# Reshaping an antibody Fv against a bacterial ester cyclase

The target was a bacterial ester cyclase, possibly a single domain of the full protein. The site was a patch of loops and strands with a helical edge, largely polar but with some exposed hydrophobic side chains.

Target sequence: MSVQASATMPGERLVTDLIAAWNTHDLDLAAAFFAPDCVNNDVALAQPQQGRAGIRRALAGYFQAIPDVTFTLSDLIVAGERAVALWTARGTHLGTLMNIPASGRHVTVRGVSTFTLQEGQITKADFIWDVAGLLRAIGLLPEL

Starting Fv: VH: QVQLQESGPGLVKPSQTLSLTCSFSGFSLSTPRYGVGWIRQPSGKGLEWLAYIILKDFTGYNPSLKSRLTISKDTSKNQVSLKITSVTAADTAVYFCARLDHGYFDYWGQGTLVTVSS VL: DIQMTQSTSSLSASVGDRVTITCRASQRISDDVAWYQQKPGKAVKLLIYYTNKLQSGVPSRFSGSGSGTDYTLTISSLQQEDFATYFCQQLGPYVFTFGQGTKLEIK

Predicted starting complex, target first:
């Protein structure tokens, strides 16, 4: 069953429920928040993630690499059919991440996600998160 | 309310397989945040990590012992098992299970002594 | 692999003293150090995680600090119940590494 917000706060409920779905690591549940033809961009990935299949594939890669990753929503701004979520992700780098072998190190990174919402679903998203902070935490970049 | 308890055979003969069970409550391995790890302590010695398991059977093993270790879970019973094959006197220790939370063991069982002796 | 060395195996102090226990990593590490307390007959207790974060329910007289290779656990005013062995721990690549322990004896 899809998680649906009431008519009074559809964007706030949708994003809050999305974060909760991320924390289950259930790829189908998380992908169901997105429109079938959604376009998603992630600053760490060279190509946009097309549709639910694209989002599922990206999430599978992150959850496999950081199998205990947990997201905490720190701020949420909703204006009409747009939303901006600030979040923190914590976990342990225990699997291969984008061809980087597991480091075993703990990571904590912050990110911002912007969403375009239509008819209770996400039609476009941008994921802008602290890739340098992750690389630094796992020992691939020095402290600045 | 987080509790973990180890159970094991107490005495095991050399060359046999040591089987340990961790029963826990107050959390679940149905969420990806938490795992369960095994740590042992020979008498008068320090702590040695053995293995962990996280959701979807994501496992890790101490490399010096990996060929002898198998960790598994039964999520419906809130149990995690560890097997150690081909035991010797060097495997005599107190064995602990502990909850793994983002790289740290925040709740431990009281431990169970296993003695390997003929 | 990263080795964690606690150079002092046993330390004696009096109730009320400020006590510092040290742990050295074999190479620079990020703020991934935890400290544990082990008392005879009791379950091991997490005191500090992330080098300086106090675990819930742990008295505020415990604190952690450090960076690079050198990490410390400090007890600001030693209490009778603080008699225990203390271990540091670090996440290494593919391995959890514990220091060998420091036994704190109260006189």
């Amino acid at each position: 069953m899809s998680v649906q917000a009431s008519a009074t706060m559809p964007g706030e409920r949708l994003v809050t429920d999305l974060i909760a779905a991320w924390n289950t690591h259930d790829l189908d549940l998380a992908a169901a928040f997105f429109a079938p033809d959604c376009v998603n961009n992630d600053v760490a990935l060279a190509q946009p993630q097309q549709g639910r299949a694209g989002i599922r594939r990206a999430l599978a890669g992150y959850f496999q690499a950081i199998p205990d990753v947990t997201f905490t929503l720190s701020d949420l701004i909703v204006a009409g059919e747009r939303a901006v979520a600030l979040w923190t992700a914590r976990g342990t780098h225990l699997g291969t991440l984008m061809n980087i072998p597991a480091s075993g190190r703990h990571v904590t990174v912050r990110g911002v996600s912007t969403f375009t919402l239509q008819e209770g679903q996400i039609t476009k998203a941008d994921f802008i998160w602290d890739v340098a902070g992750l690389l630094r935490a796992i020992g691939l970049l020095p402290e600045l | 309310q987080v509790q973990l308890q180890e159970s094991g055979p107490g005495l095991v003969k050399p060359s046999q397989t040591l089987s340990l069970t961790c029963s826990f409550s107050g959390f679940s391995l149905s969420t990806p945040r938490y795992g369960v790890g095994w740590i042992r302590q020979p008498s008068g010695k320090g702590l040695e990590w053995l293995a962990y398991i996280i959701l979807k059977d994501f496992t890790g093993y101490n490399p010096s012992l990996k060929s002898r270790l198998t960790i598994s879970k039964d999520t419906s019973k809130n149990q995690v098992s560890l097997k150690i094959t081909s035991v010797t006197a060097a495997d005599t220790a107190v064995y602990f299970c502990a909850r793994l939370d983002h790289g740290y063991f925040d709740y431990w069982g009281q431990g169970t002594l296993v003695t390997v002796s003929s | 692999d990263i080795q964690m060395t606690q150079s002092t195996s046993s330390l004696s102090a009096s109730v009320g003293d400020r006590v510092t226990i040290t742990c050295r990593a074999s190479q620079r590490i990020s703020d991934d150090v935890a400290w544990y307390q082990q008392k005879p007959g009791k379950a091991v207790k997490l005191l500090i995680y992330y080098t300086n974060k106090l675990q819930s329910g742990v008295p505020s007289r415990f604190s952690g600090s450090g960076s690079g290779t050198d990490y410390t656990l400090t007890i600001s005013s030693l209490q009778q119940e603080d008699f225990a062995t203390y271990f540091c721990q670090q996440l290494g690549p593919y391995v959890f590494t514990f220091g060998q322990g420091t036994k704190l004896e109260i006189k």

All structures and outcomes here were computed rather than measured, and real binding may differ. Numbering is sequential along each chain. Antibody residues carry VH or VL, and unprefixed residues belong to the target.

In the starting model, VH His102 of CDR-H3 lay against Asp68, Arg90 and His106, hydrogen bonding to Thr70, His106 and the Asp68 backbone. VH Pro32 rested on Asn23, Thr24 and His25, while CDR-H2 covered Pro67 and Leu94. VL Tyr50 and VL Leu91 met His106, and VL Tyr94 reached Ala102. Each candidate was compared with the current lead, initially this design.

## VH Pro32 to Asn and VH Arg33 to His

With VH Pro32 changed to Asn and VH Arg33 to His, the Fv's hold was predicted to loosen. In CDR-H1, the proline had covered Asn23 through His25, and the arginine had grazed Asp68 and Thr70. The candidate could not be placed reliably, so neither substitution could be singled out.

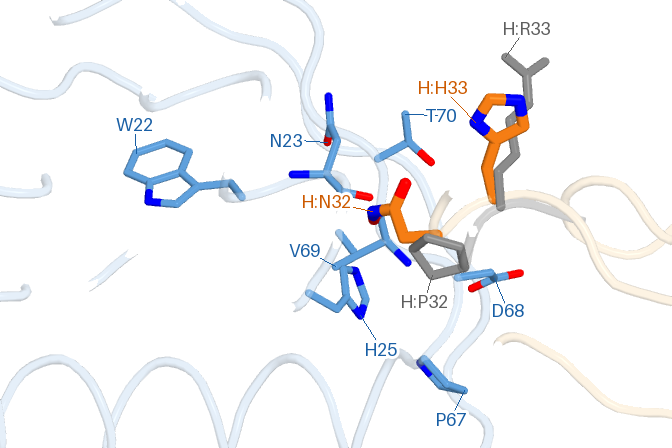
VH Pro32 to Asn and VH Arg33 to His near Asn23, His25, Asp68 and Thr70, with old side chains gray, new ones orange and target residues blue. Throughout, dashed lines are the polar contacts of just the one model drawn; the text goes by what most predictions agree on, which may be fewer bonds.

## VH Tyr52 to Met and VL Asp32 to Glu

For VH Tyr52 to Met with VL Asp32 to Glu, predicted affinity declined. The CDR-H2 tyrosine had leaned on Leu94, and the CDR-L1 aspartate had just reached His106. Both replacements are more flexible and may have cost more to order, but no dependable pose emerged to support that.

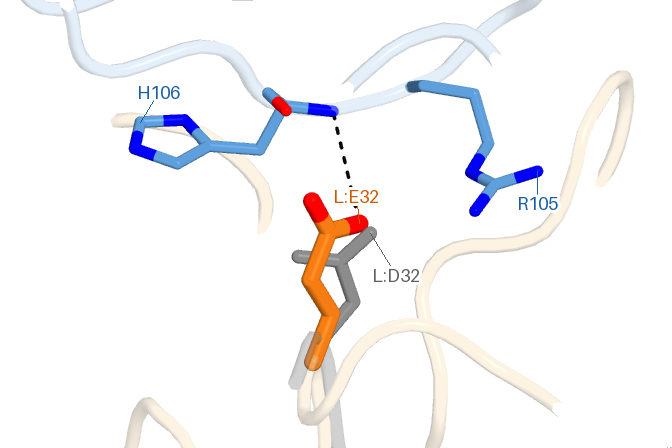
VL Asp32 to Glu beside target Arg105 and His106.

## VH Phe58 to Tyr and VL Leu91 to Asn

Changing VH Phe58 to Tyr and VL Leu91 to Asn made the modelled Fv stickier toward the target. The tyrosine preserved the CDR-H2 ring's contact with Pro67 and Leu94. The asparagine, in CDR-L3, stayed against His106 and added a hydrogen bond to it through its own backbone.

Nearby, VL Tyr94 gained contact with Leu94 and hydrogen bonds to the Gly104 backbone, giving up its packing against Ala102. VH Tyr52 eased off Leu94, and VL Tyr50 lost its bond to His106. A better seated CDR-L3 may have outweighed those losses. This candidate became the current lead.

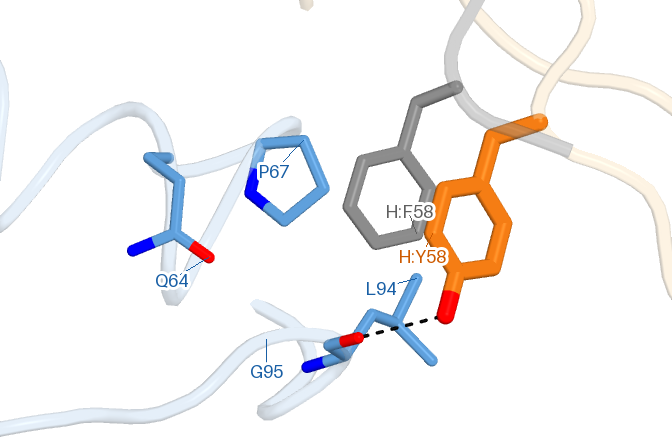
VH Phe58 to Tyr beside target Gln64, Pro67 and Leu94.

## VH Gly103 to Thr and VH Tyr104 to Leu

After VH Gly103 went to Thr and VH Tyr104 to Leu, the Fv was expected to bind far less tightly. The glycine had only brushed His106, the tyrosine had made no lasting contact, and the new pose was uncertain. A branched residue next to VH His102 may have crowded or distorted CDR-H3.

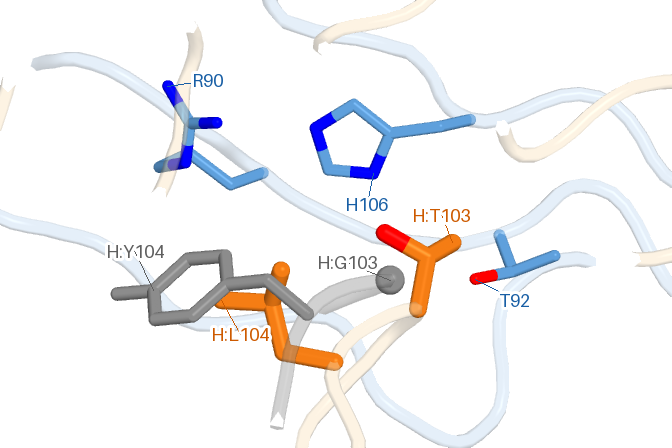
VH Gly103 to Thr and VH Tyr104 to Leu near target Arg90, Thr92 and His106.

## VH Pro32 to Leu and VH Tyr104 to Glu

With VH Pro32 changed to Leu and VH Tyr104 to Glu, the predicted hold loosened sharply. The proline had sat against Thr24 and His25, and neither replacement could be located with confidence. Extra bulk in CDR-H1 or a new charge in CDR-H3 could have been responsible.

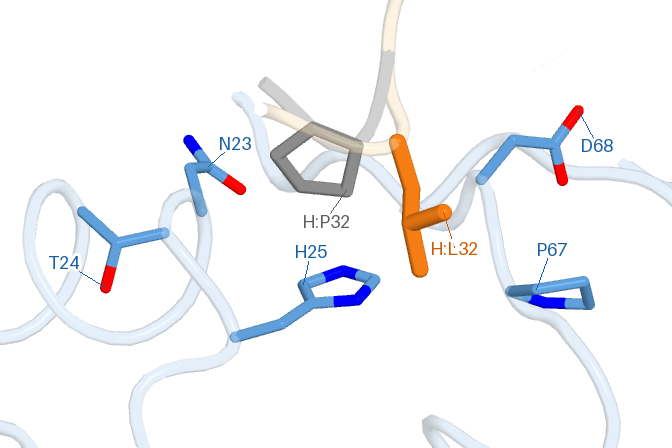
VH Pro32 to Leu, laid onto the earlier design's pose, near target Asn23, Thr24 and His25.

## VH Leu55 to Pro and VL Tyr94 to Ile

For VH Leu55 to Pro with VL Tyr94 to Ile, computed affinity fell steeply. The leucine had skimmed Pro67, whereas the tyrosine had lain across Leu94, Ser103 and Gly104 and bonded to the Ala102 and Gly104 backbones. No trustworthy pose resulted. Proline and the β-branched isoleucine both restrict the backbone, which may have disturbed either loop.

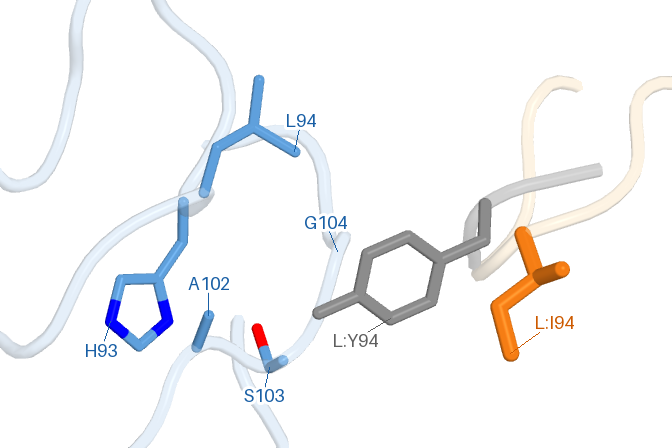
VL Tyr94 to Ile near target Leu94, Ala102, Ser103 and Gly104.

## VH Pro32 to Ser and VH Gly103 to Ala

Changing VH Pro32 to Ser and VH Gly103 to Ala left the modelled Fv much less sticky. The old residues had met Thr24 and His25 and, faintly, His106, but the new contacts were unresolved. Even a methyl group at VH position 103 may have been too much, although this pair did not isolate it.

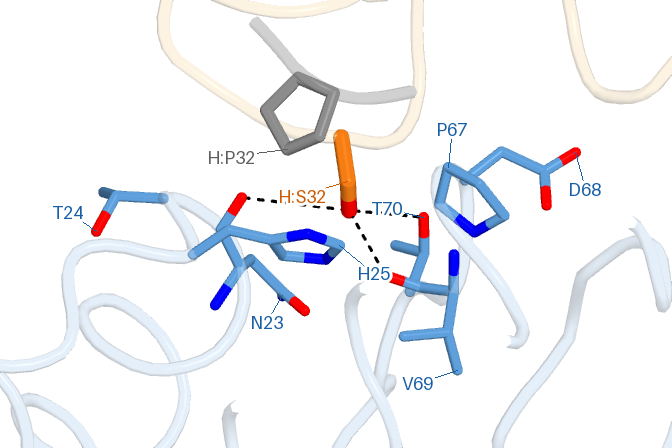
VH Pro32 to Ser near target Asn23, His25, Val69 and Thr70.

## VL Asn91 to Leu and VL Tyr94 to Gly

After VL Asn91 reverted to Leu and VL Tyr94 went to Gly, binding was predicted to be far weaker. The substitutions altered CDR-L3 where it had bonded to His106, Ala102 and Gly104, and the complex became ill defined. Removing the ring while freeing the backbone may have unsettled the loop.

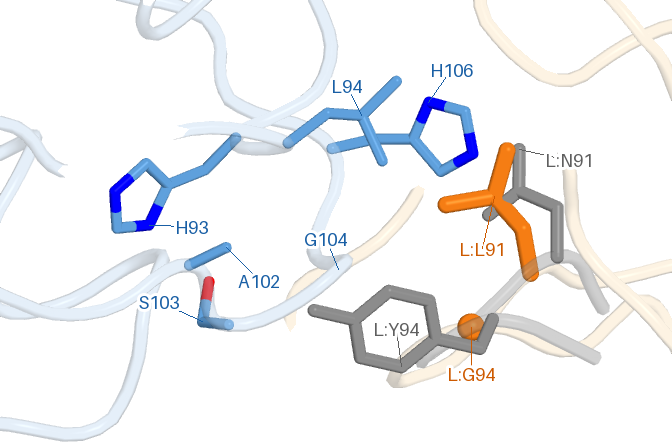
VL Asn91 to Leu and VL Tyr94 to Gly near target Leu94, Gly104 and His106.

## VH Tyr52 to Phe and VL Asp32 to Asn

With VH Tyr52 changed to Phe and VL Asp32 to Asn, the predicted hold stayed about the same. The phenylalanine lost a marginal contact with Leu94, and the asparagine grazed His106 as the aspartate had. Neither the hydroxyl nor the charge seemed important, and the current lead was kept.

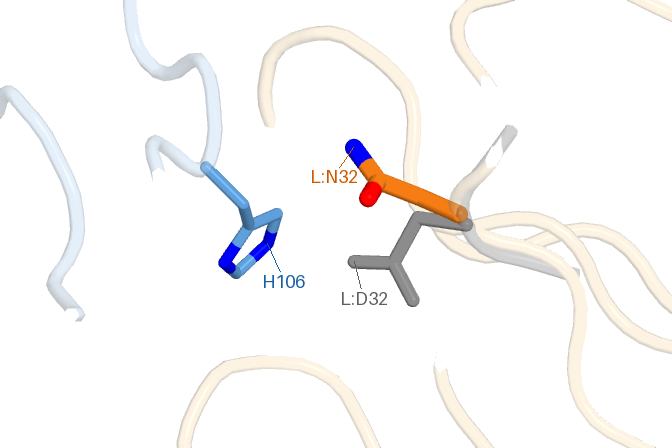
VL Asp32 to Asn beside target His106.

## VH Pro32 to Asn and VL Tyr94 to Asn

For VH Pro32 to Asn with VL Tyr94 to Asn, expected affinity declined. The rings had covered separate patches, around His25 and around Gly104, and the amides could not be reliably positioned. Losing nonpolar surface in both places was a plausible cause.

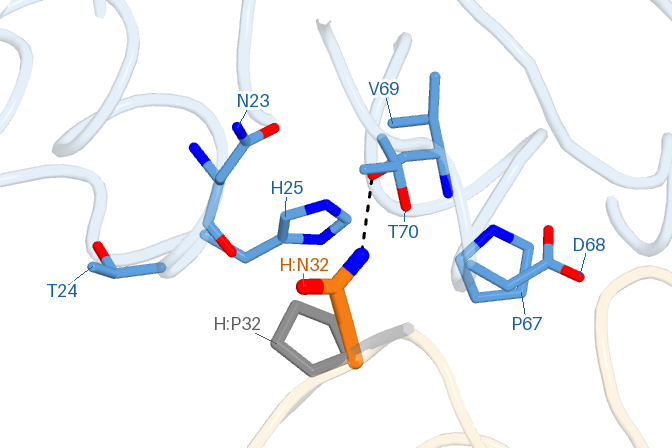
VH Pro32 to Asn near target Asn23, Thr24 and His25.

## VH Arg33 to Tyr and VH Tyr58 to Ala

Changing VH Arg33 to Tyr and VH Tyr58 to Ala made the Fv far less sticky in the prediction. The arginine had only fringed Asp68 and Thr70, but the original tyrosine had covered Pro67 and Leu94. Exposing that hydrophobic patch seemed the likelier cause, though there was no firm pose to inspect.

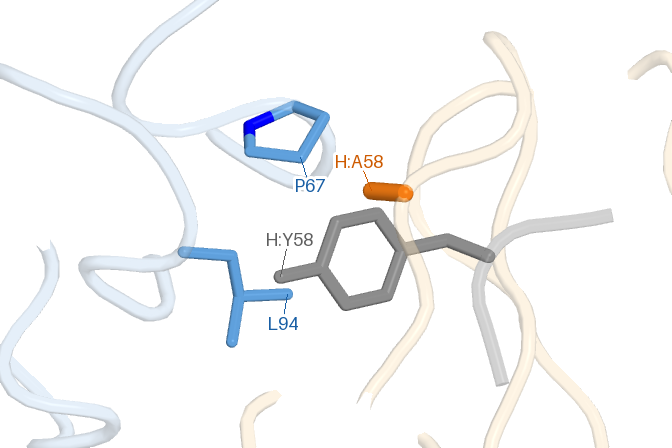
VH Tyr58 to Ala beside target Pro67 and Leu94.

## VH Pro32 to Ser and VH Tyr58 to Gln

After VH Pro32 went to Ser and VH Tyr58 to Gln, the Fv was computed to bind much less tightly. What replaced the contacts with Thr24, His25, Pro67 and Leu94 remained uncertain. Glutamine, like alanine, offers no aromatic face to Pro67, which could account for both losses involving VH position 58.

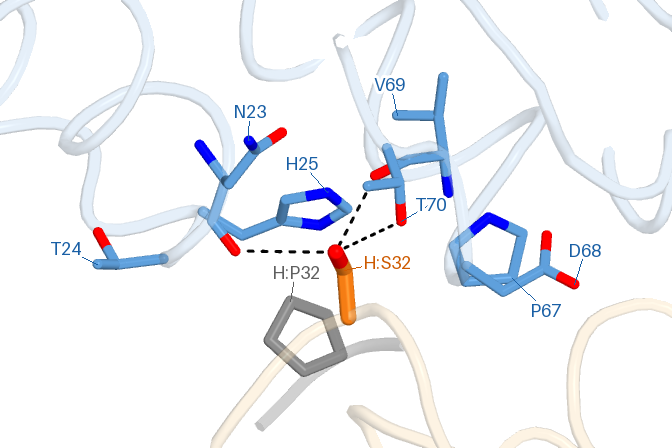
VH Pro32 to Ser near target Thr24, His25, Pro67 and Thr70.

## VH Tyr52 to Trp and VL Tyr94 to Ala

With VH Tyr52 changed to Trp and VL Tyr94 to Ala, the modelled hold was essentially unchanged. Alanine gave up Leu94, Ala102 and Ser103 but stayed against Gly104, keeping the backbone-to-backbone bond. Tryptophan settled onto Leu94, which VH Tyr52 had scarcely reached, and may have compensated. The ring at VL position 94 was thus dispensable in this pairing, but the current lead stood.

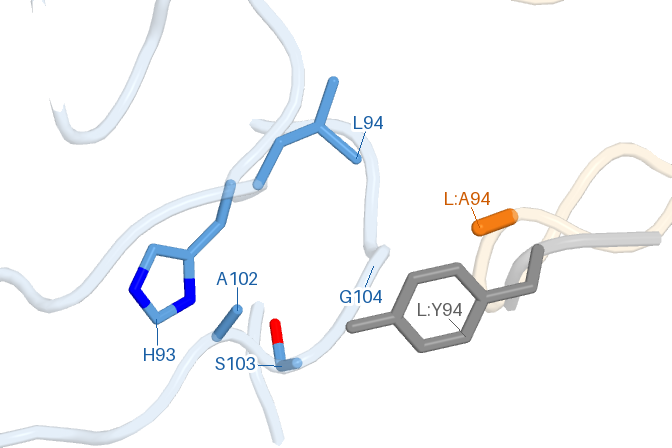
VL Tyr94 to Ala near target Leu94, Ala102 and Gly104.

## VH Arg33 to Lys and VH Gly103 to Pro

For VH Arg33 to Lys with VH Gly103 to Pro, predicted affinity dropped heavily. The old contacts with Asp68, Thr70 and His106 were too slight to explain this, and the new ones were indeterminate. Lysine kept the charge, so suspicion fell on proline constraining CDR-H3.

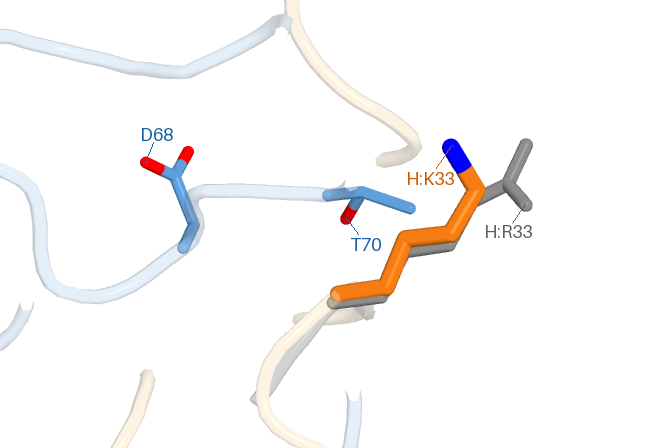
VH Arg33 to Lys, laid onto the earlier design's pose, beside target Asp68 and Thr70.

## VL Ser30 to Asn and VL Pro93 to Ser

Changing VL Ser30 to Asn and VL Pro93 to Ser rendered the modelled Fv stickier. The longer CDR-L1 side chain just reached Arg105 and Ala137, where serine had made no persistent contact. VL Ser93 skimmed Ser103 and Gly104 as the proline had, but no longer Arg105.

Elsewhere, VL Tyr50 regained its bond to His106. VL Tyr94 met Thr92 while losing Ser103 and its bond to Ala102, and VH His102 lost a bond to the Arg90 backbone. These mixed changes did not clearly explain the gain. Both substitutions were carried into the current lead.

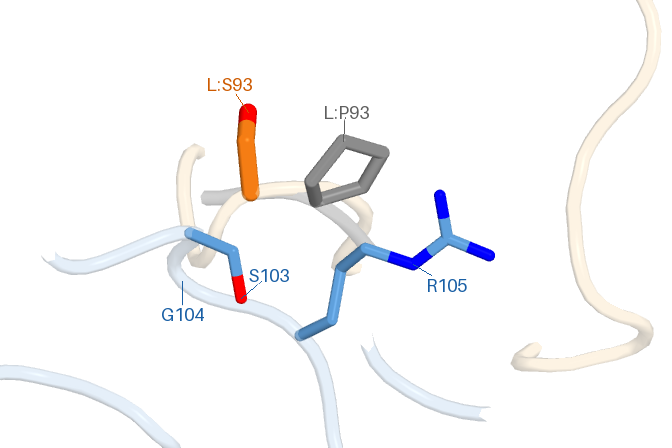
VL Pro93 to Ser beside target Ser103, Gly104 and Arg105.

## VH Pro32 to Ser and VH Ile54 to Leu

After VH Pro32 went to Ser and VH Ile54 to Leu, the Fv was predicted to bind far more tightly. Proline had simply rested on Asn23, Thr24 and His25. Serine, which brings a hydroxyl and a backbone NH, stayed against His25 and hydrogen bonded to Thr70 and the backbones of Asn23 and Val69.

In CDR-H2, the isoleucine had pressed against Pro67, whereas the leucine only grazed Asp68. VH Leu55 now met Thr24 and His25, and VH Lys56 met His25. In exchange, VH Tyr58 lost a bond to the Gln64 backbone, VL Tyr50 left Arg90, and VL Tyr94 lost its backbone bond to Gly104.

The same serine had appeared in much poorer candidates, so its benefit probably depended on context, such as keeping VH Gly103 and VH Tyr58 or adding VH Leu54. Both substitutions were retained.

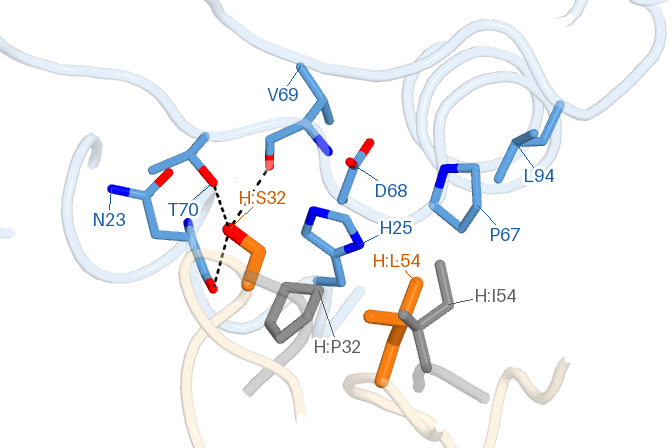
VH Pro32 to Ser and VH Ile54 to Leu near target Asn23, His25, Pro67, Asp68, Val69 and Thr70.

## The resulting Fv and what the site favored

That candidate was the best overall, with far stronger predicted binding than the start and a confidently modelled interface. It carried VH Ser32, VH Leu54, VH Tyr58, VL Asn30, VL Asn91 and VL Ser93.

Final Fv: VH: QVQLQESGPGLVKPSQTLSLTCSFSGFSLSTSRYGVGWIRQPSGKGLEWLAYILLKDYTGYNPSLKSRLTISKDTSKNQVSLKITSVTAADTAVYFCARLDHGYFDYWGQGTLVTVSS VL: DIQMTQSTSSLSASVGDRVTITCRASQRINDDVAWYQQKPGKAVKLLIYYTNKLQSGVPSRFSGSGSGTDYTLTISSLQQEDFATYFCQQNGSYVFTFGQGTKLEIK

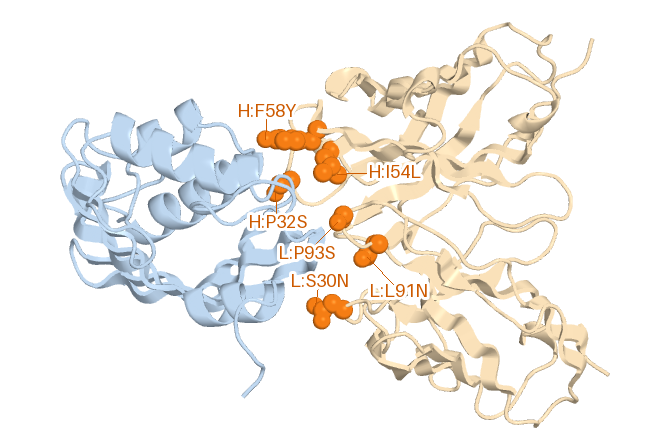
The whole final complex, with the target pale blue, the Fv pale orange and side chains that differ from the start as orange spheres.

The predictions favored hydrogen bonds to the target's exposed backbone, supported by aromatic contacts. On VH, that meant a small hydroxyl side chain at position 32 facing Asn23, Val69 and Thr70, an aromatic ring at 58 over Pro67, and aliphatic surface at 55 and 56 against His25. VH His102 engaged Asp68, Thr70 and Arg90, and VL Tyr50 held His106, although neither was ever varied.

On VL, small polar residues were favored at 30, 91 and 93. In the final model, VL Asn30 lay against Arg105 and VL Ser93 supplied the backbone bond to Gly104. VL Tyr94 covered Thr92 and Leu94 and bonded to Asp68 and Thr92.

The predictions argued against replacing VH Gly103 or removing the ring at VH position 58. Replacing VL Tyr94 was tolerated only as alanine alongside VH Trp52, and every candidate that altered VH Arg33 or VH Tyr104, or put Asn or Leu at VH position 32, fared worse. Because all substitutions came in pairs, these preferences for single positions remained inferences.